# Fitting a minibinder to a bacterial ACT domain

The target is a bacterial ACT domain-containing protein, and the site on it poses a mixed chemical problem. A helix with two glycines lies beside strands that offer exposed backbone, a few hydrophobic side chains and several charges. A binder has to cover the greasy parts while providing for any polar groups it takes away from water.

Target sequence: VYDVTLDLTISNDAGVLGRVCSLIGEHKANISDLRFVDRKPDFYRLLVEVELRGISHLHQVMTALDAETAIAQVTRSRDPSLRP

Starting design: SESEELKQFIRELIGVVVKLLASLPSVDVEDAKFIVKNTRNLLRIIERLAEEMRGVDDEELERLMRFVRGLRRRAERWKRRVERLAREAAANN

Predicted starting complex, target first:
């Protein structure tokens, strides 16, 4: 099990958070935590901690998230202590 | 408002949990273990978001959290069922 924190910027529209969580589950990654960082009125920033099988699985998940129009940015965070 | 935004997030996460629980009867034991773990993690996140709204008198939130408590009971029953099925499979090999 490989534990990764994803840093997501998502649009502030109904249904977008649910879609994020569904996509992660559809790709067989386990959401272990989700922390909400509210930095802008038009966009929310989220830290989503996921458990996955390894680096190729991570890329599969990030590719799926990156393909979504409502998800403005997906990056990997290697420092879980950086988030409030 | 921030309260309405948190409530919307809770509704969306509830929808995901409902779908995950509904899928459990049609999957094998290994997939069921994964789904139960993910479901329980999402329930914990929902409960944390609701805690951020403590002190807010909101009838809809109260209804949502009653529903969530029911979902939690279903998830815990599935956890026990999946654990039993996994033990039985190991004992029969």
């Amino acid at each position: 099990v490989y534990d990764v924190t994803l840093d997501l910027t998502i649009s502030n529209d109904a249904g977008v958070l649910g879609r994020v969580c569904s996509l992660i589950g559809e790709h067989k990654a386990n959401i272990s935590d989700l922390r909400f960082v509210d930095r802008k009125p038009d966009f929310y920033r989220l830290l989503v901690e996921v458990e996955l099988r390894g680096i190729s699985h991570l890329h599969q998940v990030m590719t799926a998230l990156d393909a979504e129009t409502a998800i403005a940015q997906v990056t990997r965070s290697r420092d879980p202590s950086l988030r409030p | 408002s921030e309260s309405e935004e948190l409530k919307q997030f809770i509704r969306e996460l509830i929808g995901v949990v409902v779908k995950l629980l509904a899928s459990l009867p049609s999957v094998d034991v290994e997939d069921a273990k994964f789904i139960v773990k993910n479901t329980r993690n999402l329930l914990r996140i929902i409960e944390r978001l609701a805690e951020e709204m403590r002190g807010v008198d909101d009838e809809e939130l109260e209804r949502l959290m009653r529903f969530v408590r029911g979902l939690r009971r279903r998830a815990e029953r599935w956890k026990r069922r999946v654990e039993r099925l996994a033990r039985e499979a190991a004992a029969n090999n």

The design is a 93-residue minibinder whose first two helices face the site. Each candidate is made from, and compared with, the best design so far, called the template. Every structure and binding outcome described here is computed, not measured.

## 1. Leu13Ala and Lys37Thr

Swapping Leu13Ala in helix 1 and Lys37Thr in helix 2 lowers predicted affinity. In the template, Leu13 rests against the target's Leu17, while Lys37 lies along the target's Asn30 and forms a salt bridge with its Glu51. The candidate cannot be docked with confidence, so its contacts are unknown. Either shortened side chain could be responsible, and neither is kept.

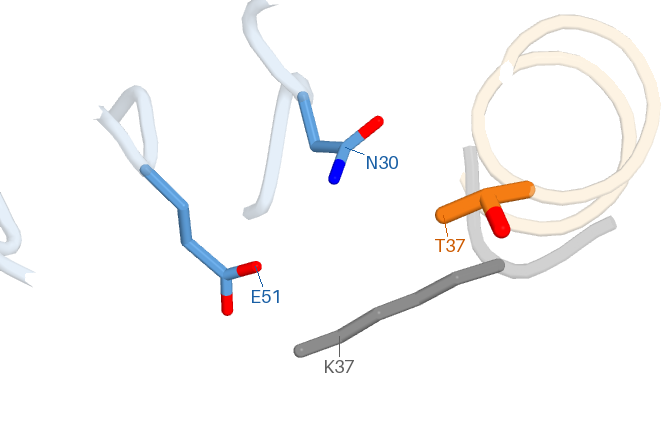
Lys37Thr near Asn30 and Glu51, with the old side chain gray, the new one orange and the target's residues blue. Only one of the repeated predictions is pictured each time, with dashes for its possible hydrogen bonds; a bond that most other predictions lack is treated as absent in the text.

## 2. Glu12Asp

Glu12Asp leaves predicted affinity essentially unchanged. Glu12, in helix 1, accepts hydrogen bonds from the target's backbone at Gly15, Leu17 and Gly18. The first turn of a helix has free NH groups, natural partners for a carboxylate. The shorter aspartate keeps only the Gly15 bond, while the binder's Gln8 gains contact with the target's Ala14, perhaps compensating. The template stays.

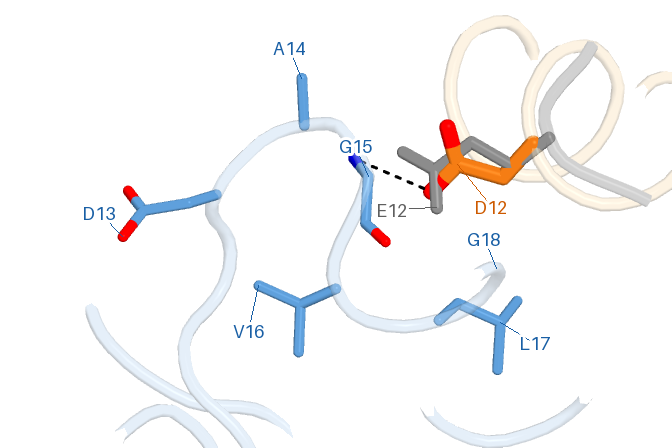
Glu12Asp beside the target's stretch from Asp13 to Gly18.

## 3. Phe9Asn

Phe9Asn, in helix 1, brings a large predicted gain. The phenylalanine packs against the target's Leu17, Phe36 and Tyr44. Asparagine gives up Tyr44, still touches the other two and adds a hydrogen bond to the target's Arg39. A pocket that looks hydrophobic has a charged rim, and a small amide probably suits that boundary better than a ring. This candidate becomes the template.

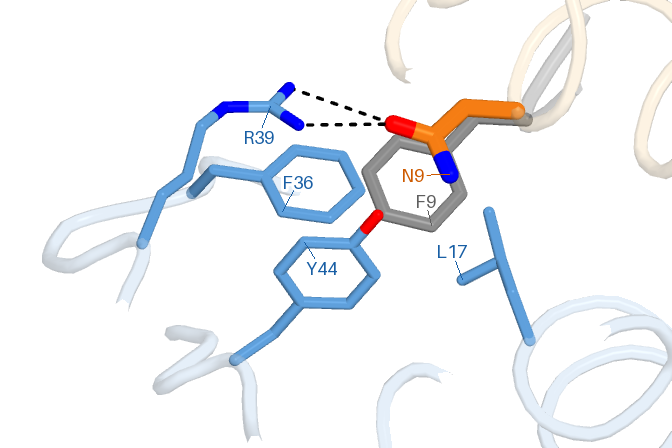
Phe9Asn among the target's Leu17, Phe36, Arg39 and Tyr44.

## 4. Glu12Asp and Asp28Ser

With Glu12Asp and Asp28Ser together, predicted affinity rises. Asp12 hydrogen-bonds to the target's backbone at Gly15 and Leu17, giving up Gly18, and the binder's Gln8 again meets the target's Ala14. Binder position 28 lies in a loop and makes no lasting target contact before or after. Since Glu12Asp alone was neutral earlier, the gain may come from the loop swap or from how aspartate fits alongside Asn9. Both swaps are carried forward.

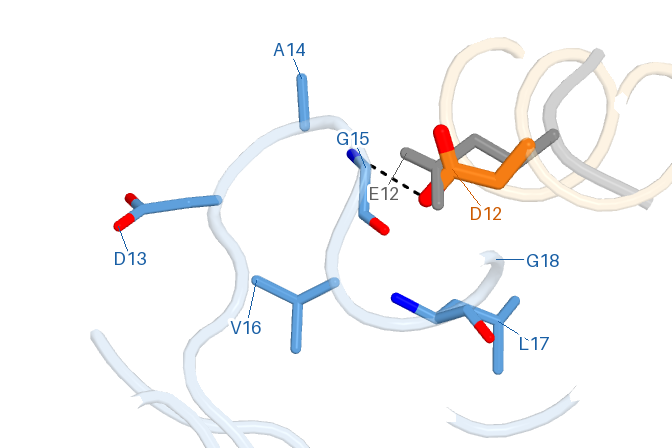
Glu12Asp with target residues Asp13 to Gly18, including Gly15 and Leu17.

## 5. Leu6Ile

The calculation favors Leu6Ile, in helix 1. Both side chains only graze the target's Arg39, so the contacts do not explain the gain. Branching closer to the backbone might adjust how the helix sits within the binder. Ile6 joins the template.

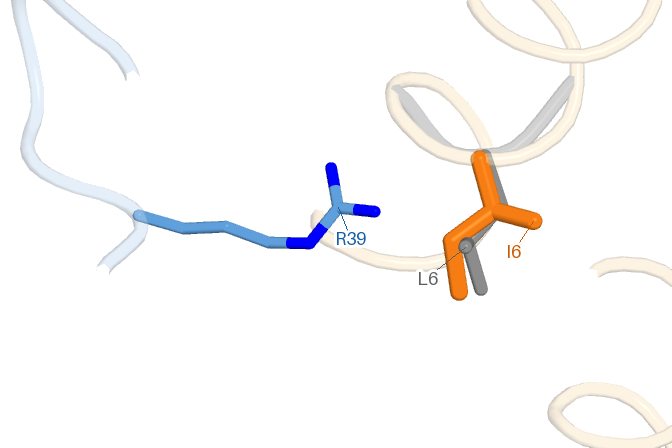
Leu6Ile near the target's Arg39.

## 6. Leu42Glu

Leu42Glu, in helix 2, causes a large predicted loss. The leucine lightly touches the target's Cys21 and Ile31, whereas glutamate packs against Cys21 alone. The likely cost is moving a charge out of water into nonpolar surroundings with no partner. Leu42 remains.

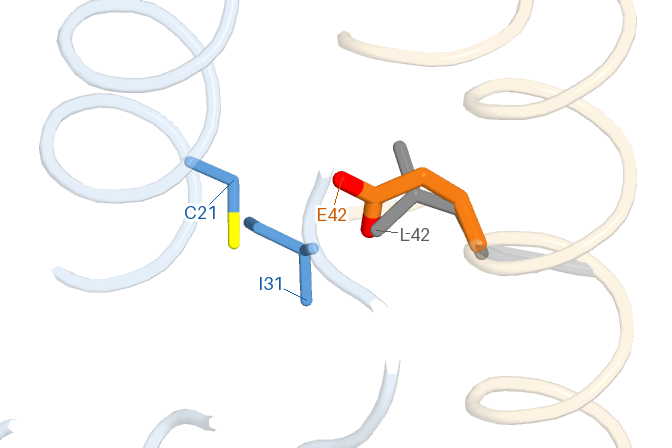
Leu42Glu facing the target's Cys21 and Ile31.

## 7. Asn41Leu

Asn41Leu makes a much poorer predicted binder. Asn41, in helix 2, hydrogen-bonds to the target's Asn30 and to the backbone of its Ile31. Leucine is similar in size and packs against Ile31 and Ser32, but can form neither bond.

The binder also shifts on the target. Helix 1 rearranges its contacts, with Asp12 replacing Glu5 as the partner of the target's Arg39. This suggests that the asparagine helps set the position of the whole binder, and it is retained.

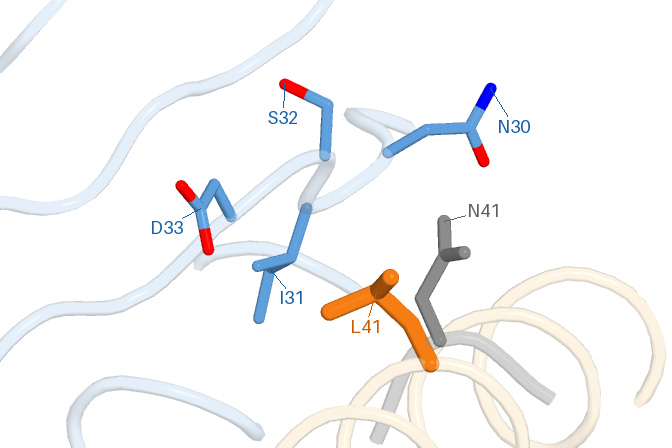
Asn41Leu against the target's Asn30, Ile31, Ser32 and Asp33.

## 8. Glu5Arg

Glu5Arg comes out behind in the prediction. Glu5, early in helix 1, forms a salt bridge with the target's Arg39 and leans on its Tyr44. Arginine instead reaches the target's Lys40 backbone and Pro41. These contacts apparently do not repay the trade of an attractive charge for a repulsive one near Arg39, and the swap is dropped.

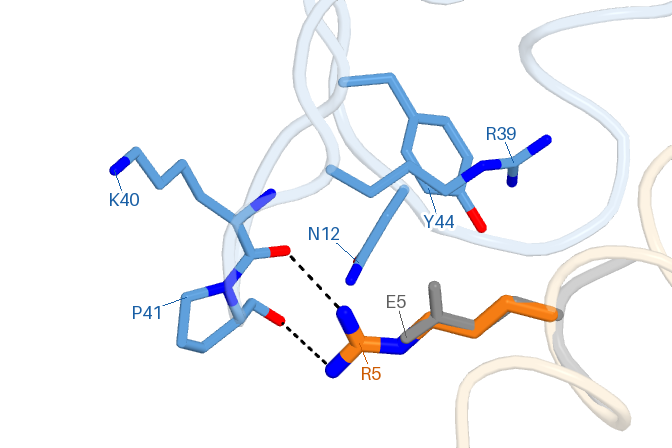
Glu5Arg near the target's Arg39, Lys40, Pro41 and Tyr44.

## 9. Glu2Gln and Val16Thr

Predicted affinity falls with Glu2Gln and Val16Thr, both in helix 1. Glu2 only brushes the target's Arg39, and glutamine has no persistent contact. Val16 covers the target's Gly18 and Cys21; threonine keeps Cys21 and hydrogen-bonds to the Gly18 backbone. Either the lost charge or the more polar side chain on this nonpolar patch could be the cost. The template is unchanged.

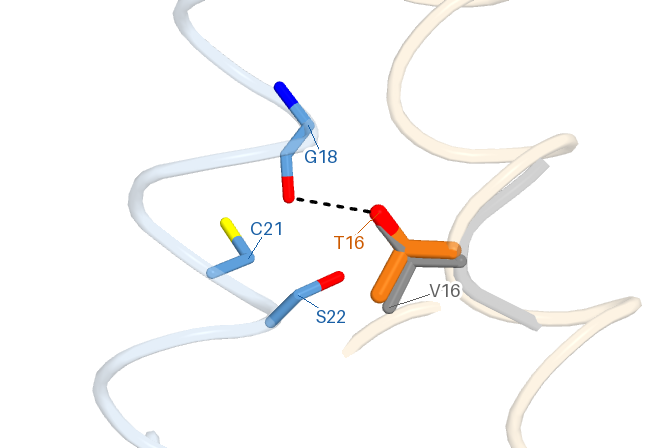
Val16Thr over the target's Gly18, Cys21 and Ser22.

## 10. Asn38Val

Asn38Val, in helix 2, is disfavored by the calculation. The asparagine hydrogen-bonds to the backbone of the target's Ile31, while valine simply rests on the target's Asn30. The binder's Leu42 gains packing on Ile31, but this seems not to make up for the missing backbone bond. Asn38 stays.

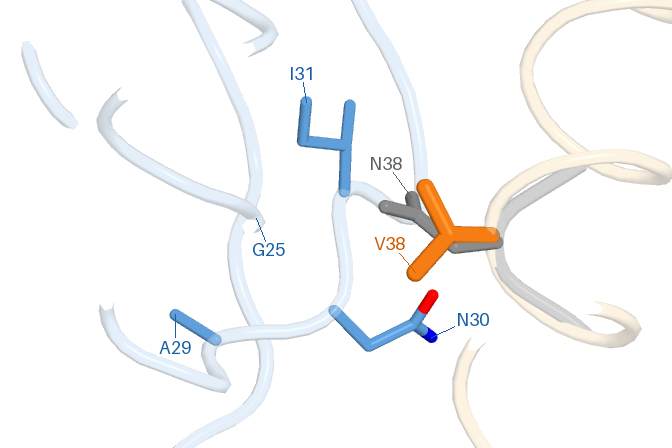
Asn38Val beside the target's Gly25, Ala29, Asn30 and Ile31.

## 11. Asn41Tyr

With Asn41Tyr, predicted affinity falls steeply. The ring spreads over the target's Ile31, Ser32 and Asp33, and a hydrogen bond to the Ser32 backbone replaces those to Asn30 and Ile31. Farther along helix 2, Arg44 loses its salt bridge to the target's Asp33, and Arg48 its bond to the target's Leu34 backbone. The bulk plausibly disturbs a whole row of polar contacts, and the swap is not kept.

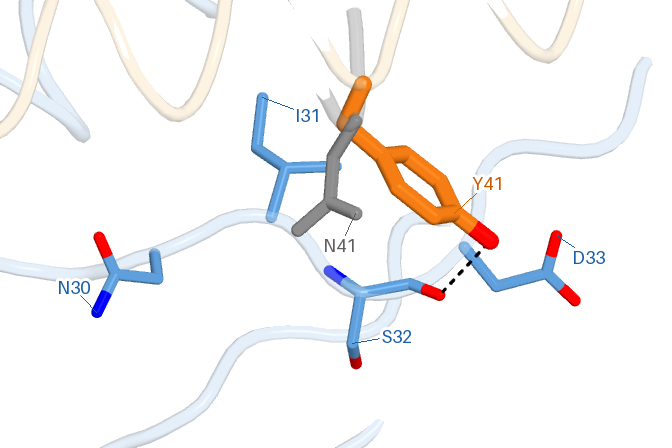
Asn41Tyr along the target's strand from Asn30 to Asp33.

## 12. Asn9Met and Phe34Met

Combining Asn9Met in helix 1 with Phe34Met in helix 2 gives a large predicted loss. Met9 touches the target's Leu17, Phe36, Arg39 and Tyr44, but cannot keep the hydrogen bond to Arg39. Phe34 lies across the target's Lys28, Ala29 and Asn30, whereas Met34 scarcely reaches Asn30. Each swap removes something, so the loss cannot be assigned to one. Both are discarded.

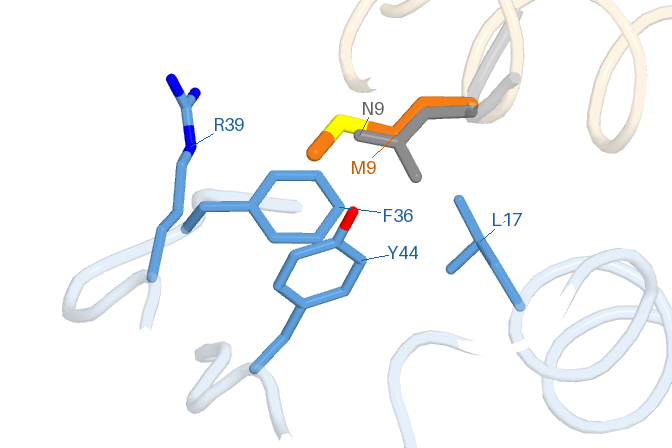
Asn9Met among the target's Leu17, Phe36, Arg39 and Tyr44.

## 13. Ile6Val and Asn9Met

The candidate with Ile6Val and Asn9Met lands far behind in the prediction. Valine, like isoleucine, only skims the target's Arg39. Met9 again exchanges a hydrogen bond for broader packing, and the binder's Arg44 loses its salt bridge to the target's Asp33. Methionine is never tested alone here, but both losses agree with the Phe9Asn result in suggesting that position 9 prefers a small polar group. The template stands.

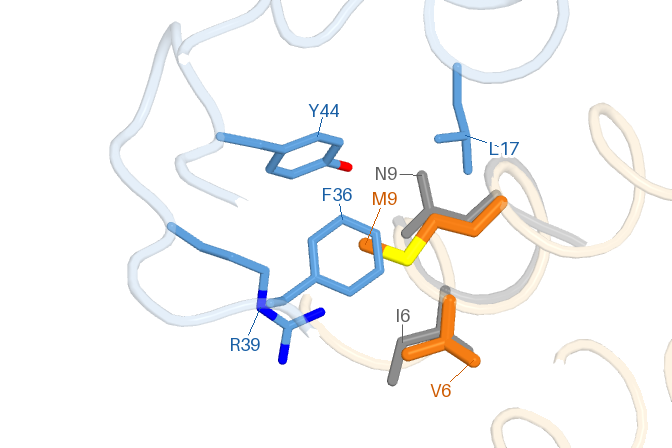
Asn9Met and Ile6Val, with the target's Leu17, Phe36, Arg39 and Tyr44.

## 14. Phe34Tyr

Phe34Tyr is a poorer predicted binder. Where phenylalanine packs against the target's Lys28, Ala29 and Asn30, tyrosine makes only glancing contact with Lys28 and Asn30. The added hydroxyl finds no hydrogen-bond partner on the target and may draw the ring away from this loop. Phe34 is kept.

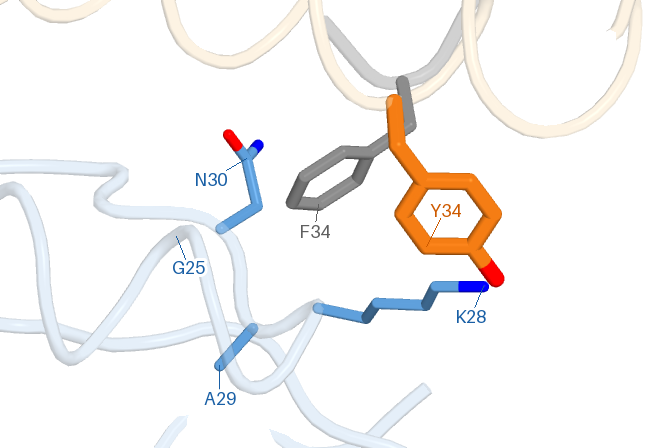
Phe34Tyr near the target's Gly25, Lys28, Ala29 and Asn30.

## 15. Thr39Ala

Thr39Ala makes little difference to predicted affinity. This helix 2 position has no sustained contact with the target as either residue. Alanine generally suits helices, and the binder's Leu42 picks up packing on the target's Ile31, but no net benefit appears. The template keeps its threonine.

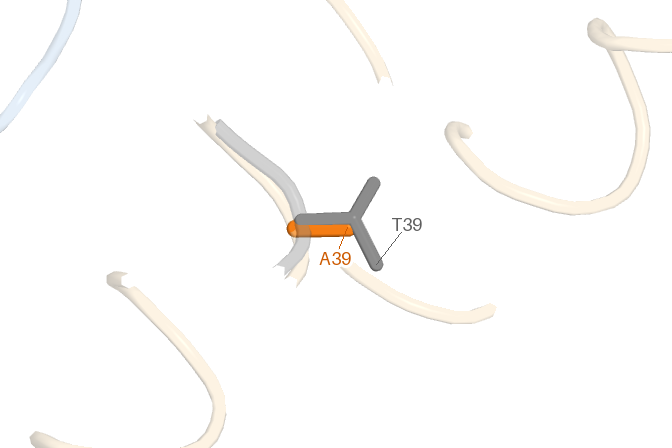
Thr39Ala, with no target residue close enough to be drawn.

## 16. Leu13Met and Leu49Phe

Leu13Met in helix 1 and Leu49Phe in helix 2 together bring a predicted loss. Met13 keeps the contact with the target's Leu17 and extends to Cys21, while Phe49 meets the target's Phe36 as leucine did. Meanwhile, the binder's Asp12 stops packing on Leu17, and its Arg44 loses the salt bridge to the target's Asp33. Either larger side chain may unsettle the fit, and neither is adopted.

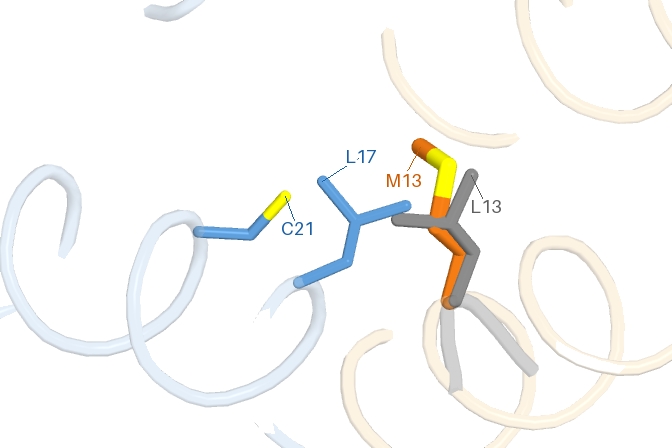
Leu13Met beside the target's Leu17 and Cys21.

## 17. Phe34Trp and Asn38Tyr

Phe34Trp with Asn38Tyr comes out about level in the prediction. Trp34 packs against the target's Gly25, Lys28 and Ala29 and hydrogen-bonds to the Lys28 backbone. Tyr38 covers the target's Gly25, Asn30 and Ile31, trading the backbone bond at Ile31 for one at Cys21.

Helix 1 also gains contacts, but the binder's Lys37 leaves the target's Asn30, and its Arg44 loses the bridge to Asp33. There seems to be room for large rings here, with gains and losses cancelling. The template does not change.

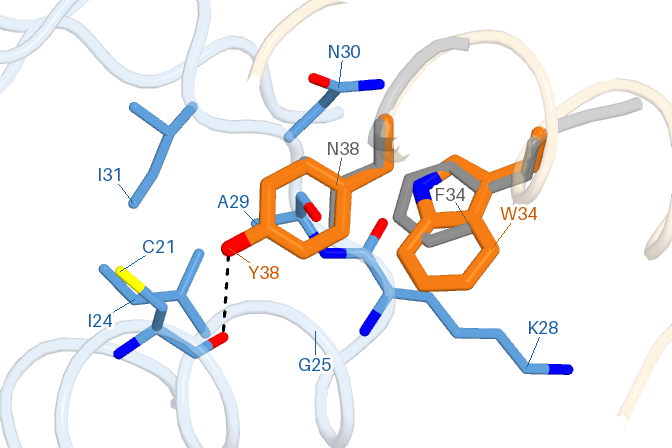
Phe34Trp and Asn38Tyr against the target's Cys21, Gly25, Lys28, Ala29, Asn30 and Ile31.

## 18. Asn41Met and Leu49Val

Asn41Met and Leu49Val are strongly disfavored by the calculation. Met41 touches only the target's Ser32 and makes neither of the asparagine's hydrogen bonds, while Val49 still reaches the target's Phe36. The binder's Arg44 loses its links to the target's Ser32 and Asp33, and Glu52 takes over from Glu5 in pairing with the target's Arg39. Earlier results make position 41 the likelier cause, though Val49 may contribute. Both swaps are left behind.

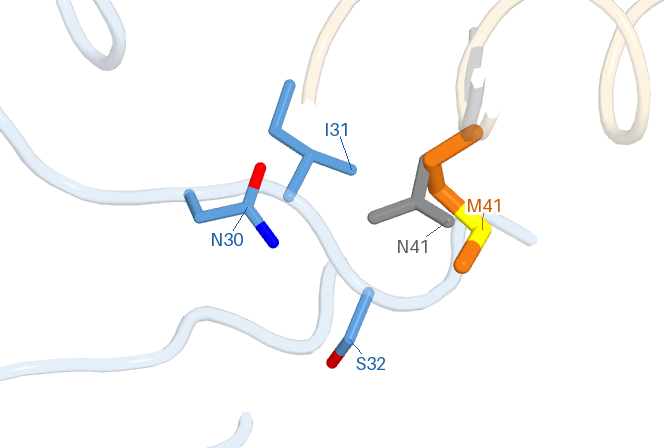
Asn41Met near the target's Asn30, Ile31 and Ser32.

## 19. Asn41Thr

Predicted affinity drops with Asn41Thr, though less than with the other swaps at this position. Threonine keeps the hydrogen bond to the target's Ile31 backbone and packs against Ile31 and Ser32, but loses the bond to Asn30. Preserving part of the asparagine's bonding in a compact side chain probably limits the damage. Asn41 stays.

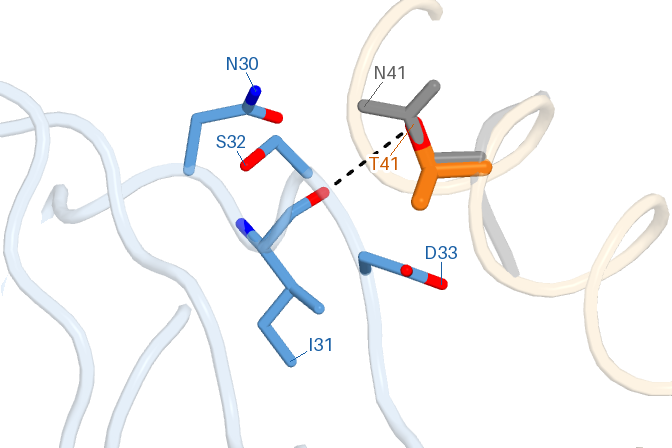
Asn41Thr beside the target's Asn30, Ile31, Ser32 and Asp33.

## The resulting design

The best design is candidate 5, which carries Leu6Ile, Phe9Asn, Glu12Asp and Asp28Ser. It is a far better predicted binder than the start, and its interface is modelled with confidence.

Final sequence: SESEEIKQNIRDLIGVVVKLLASLPSVSVEDAKFIVKNTRNLLRIIERLAEEMRGVDDEELERLMRFVRGLRRRAERWKRRVERLAREAAANN

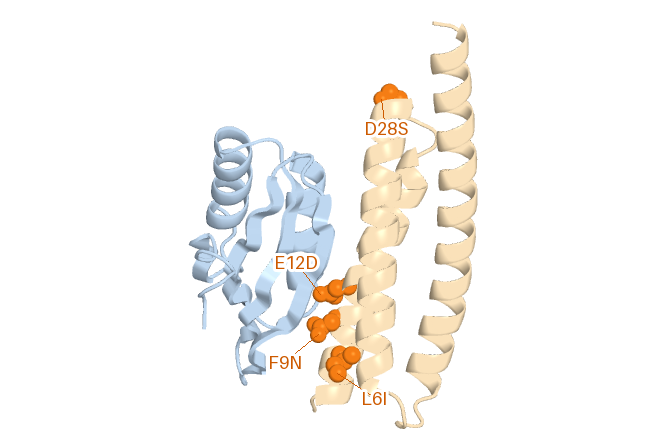
The final complex, with the target pale blue, the binder pale orange and the side chains that differ from the start as orange spheres.

## What this target wants from a binder

On helix 1, the predictions favor an acid at position 5 and a small amide at 9, both engaging the target's Arg39. A carboxylate at 12 meets the backbone near the target's Gly15, and Leu13 and Val16 cover its Leu17, Gly18 and Cys21. Isoleucine is preferred to leucine at 6, for reasons the contacts do not reveal.

On helix 2, they favor asparagines at 38 and especially 41, bonded to the target's Ile31 backbone, with phenylalanine at 34 and a nonpolar residue at 42. Ile45 and Leu49 extend the packing to the target's Leu34 and Phe36. Around these, the binder's Arg44 and Arg48 pair with the target's Asp33, Lys37 with Glu51, and Asp31 with Lys28, though these pairs are not tested individually.

The calculations argue against a positive charge at 5, a carboxylate at 42, and bulky or hydrophobic side chains at 9 and 41. Across this site, they favor compact side chains with well-placed hydrogen bonds over swaps that merely cover more surface.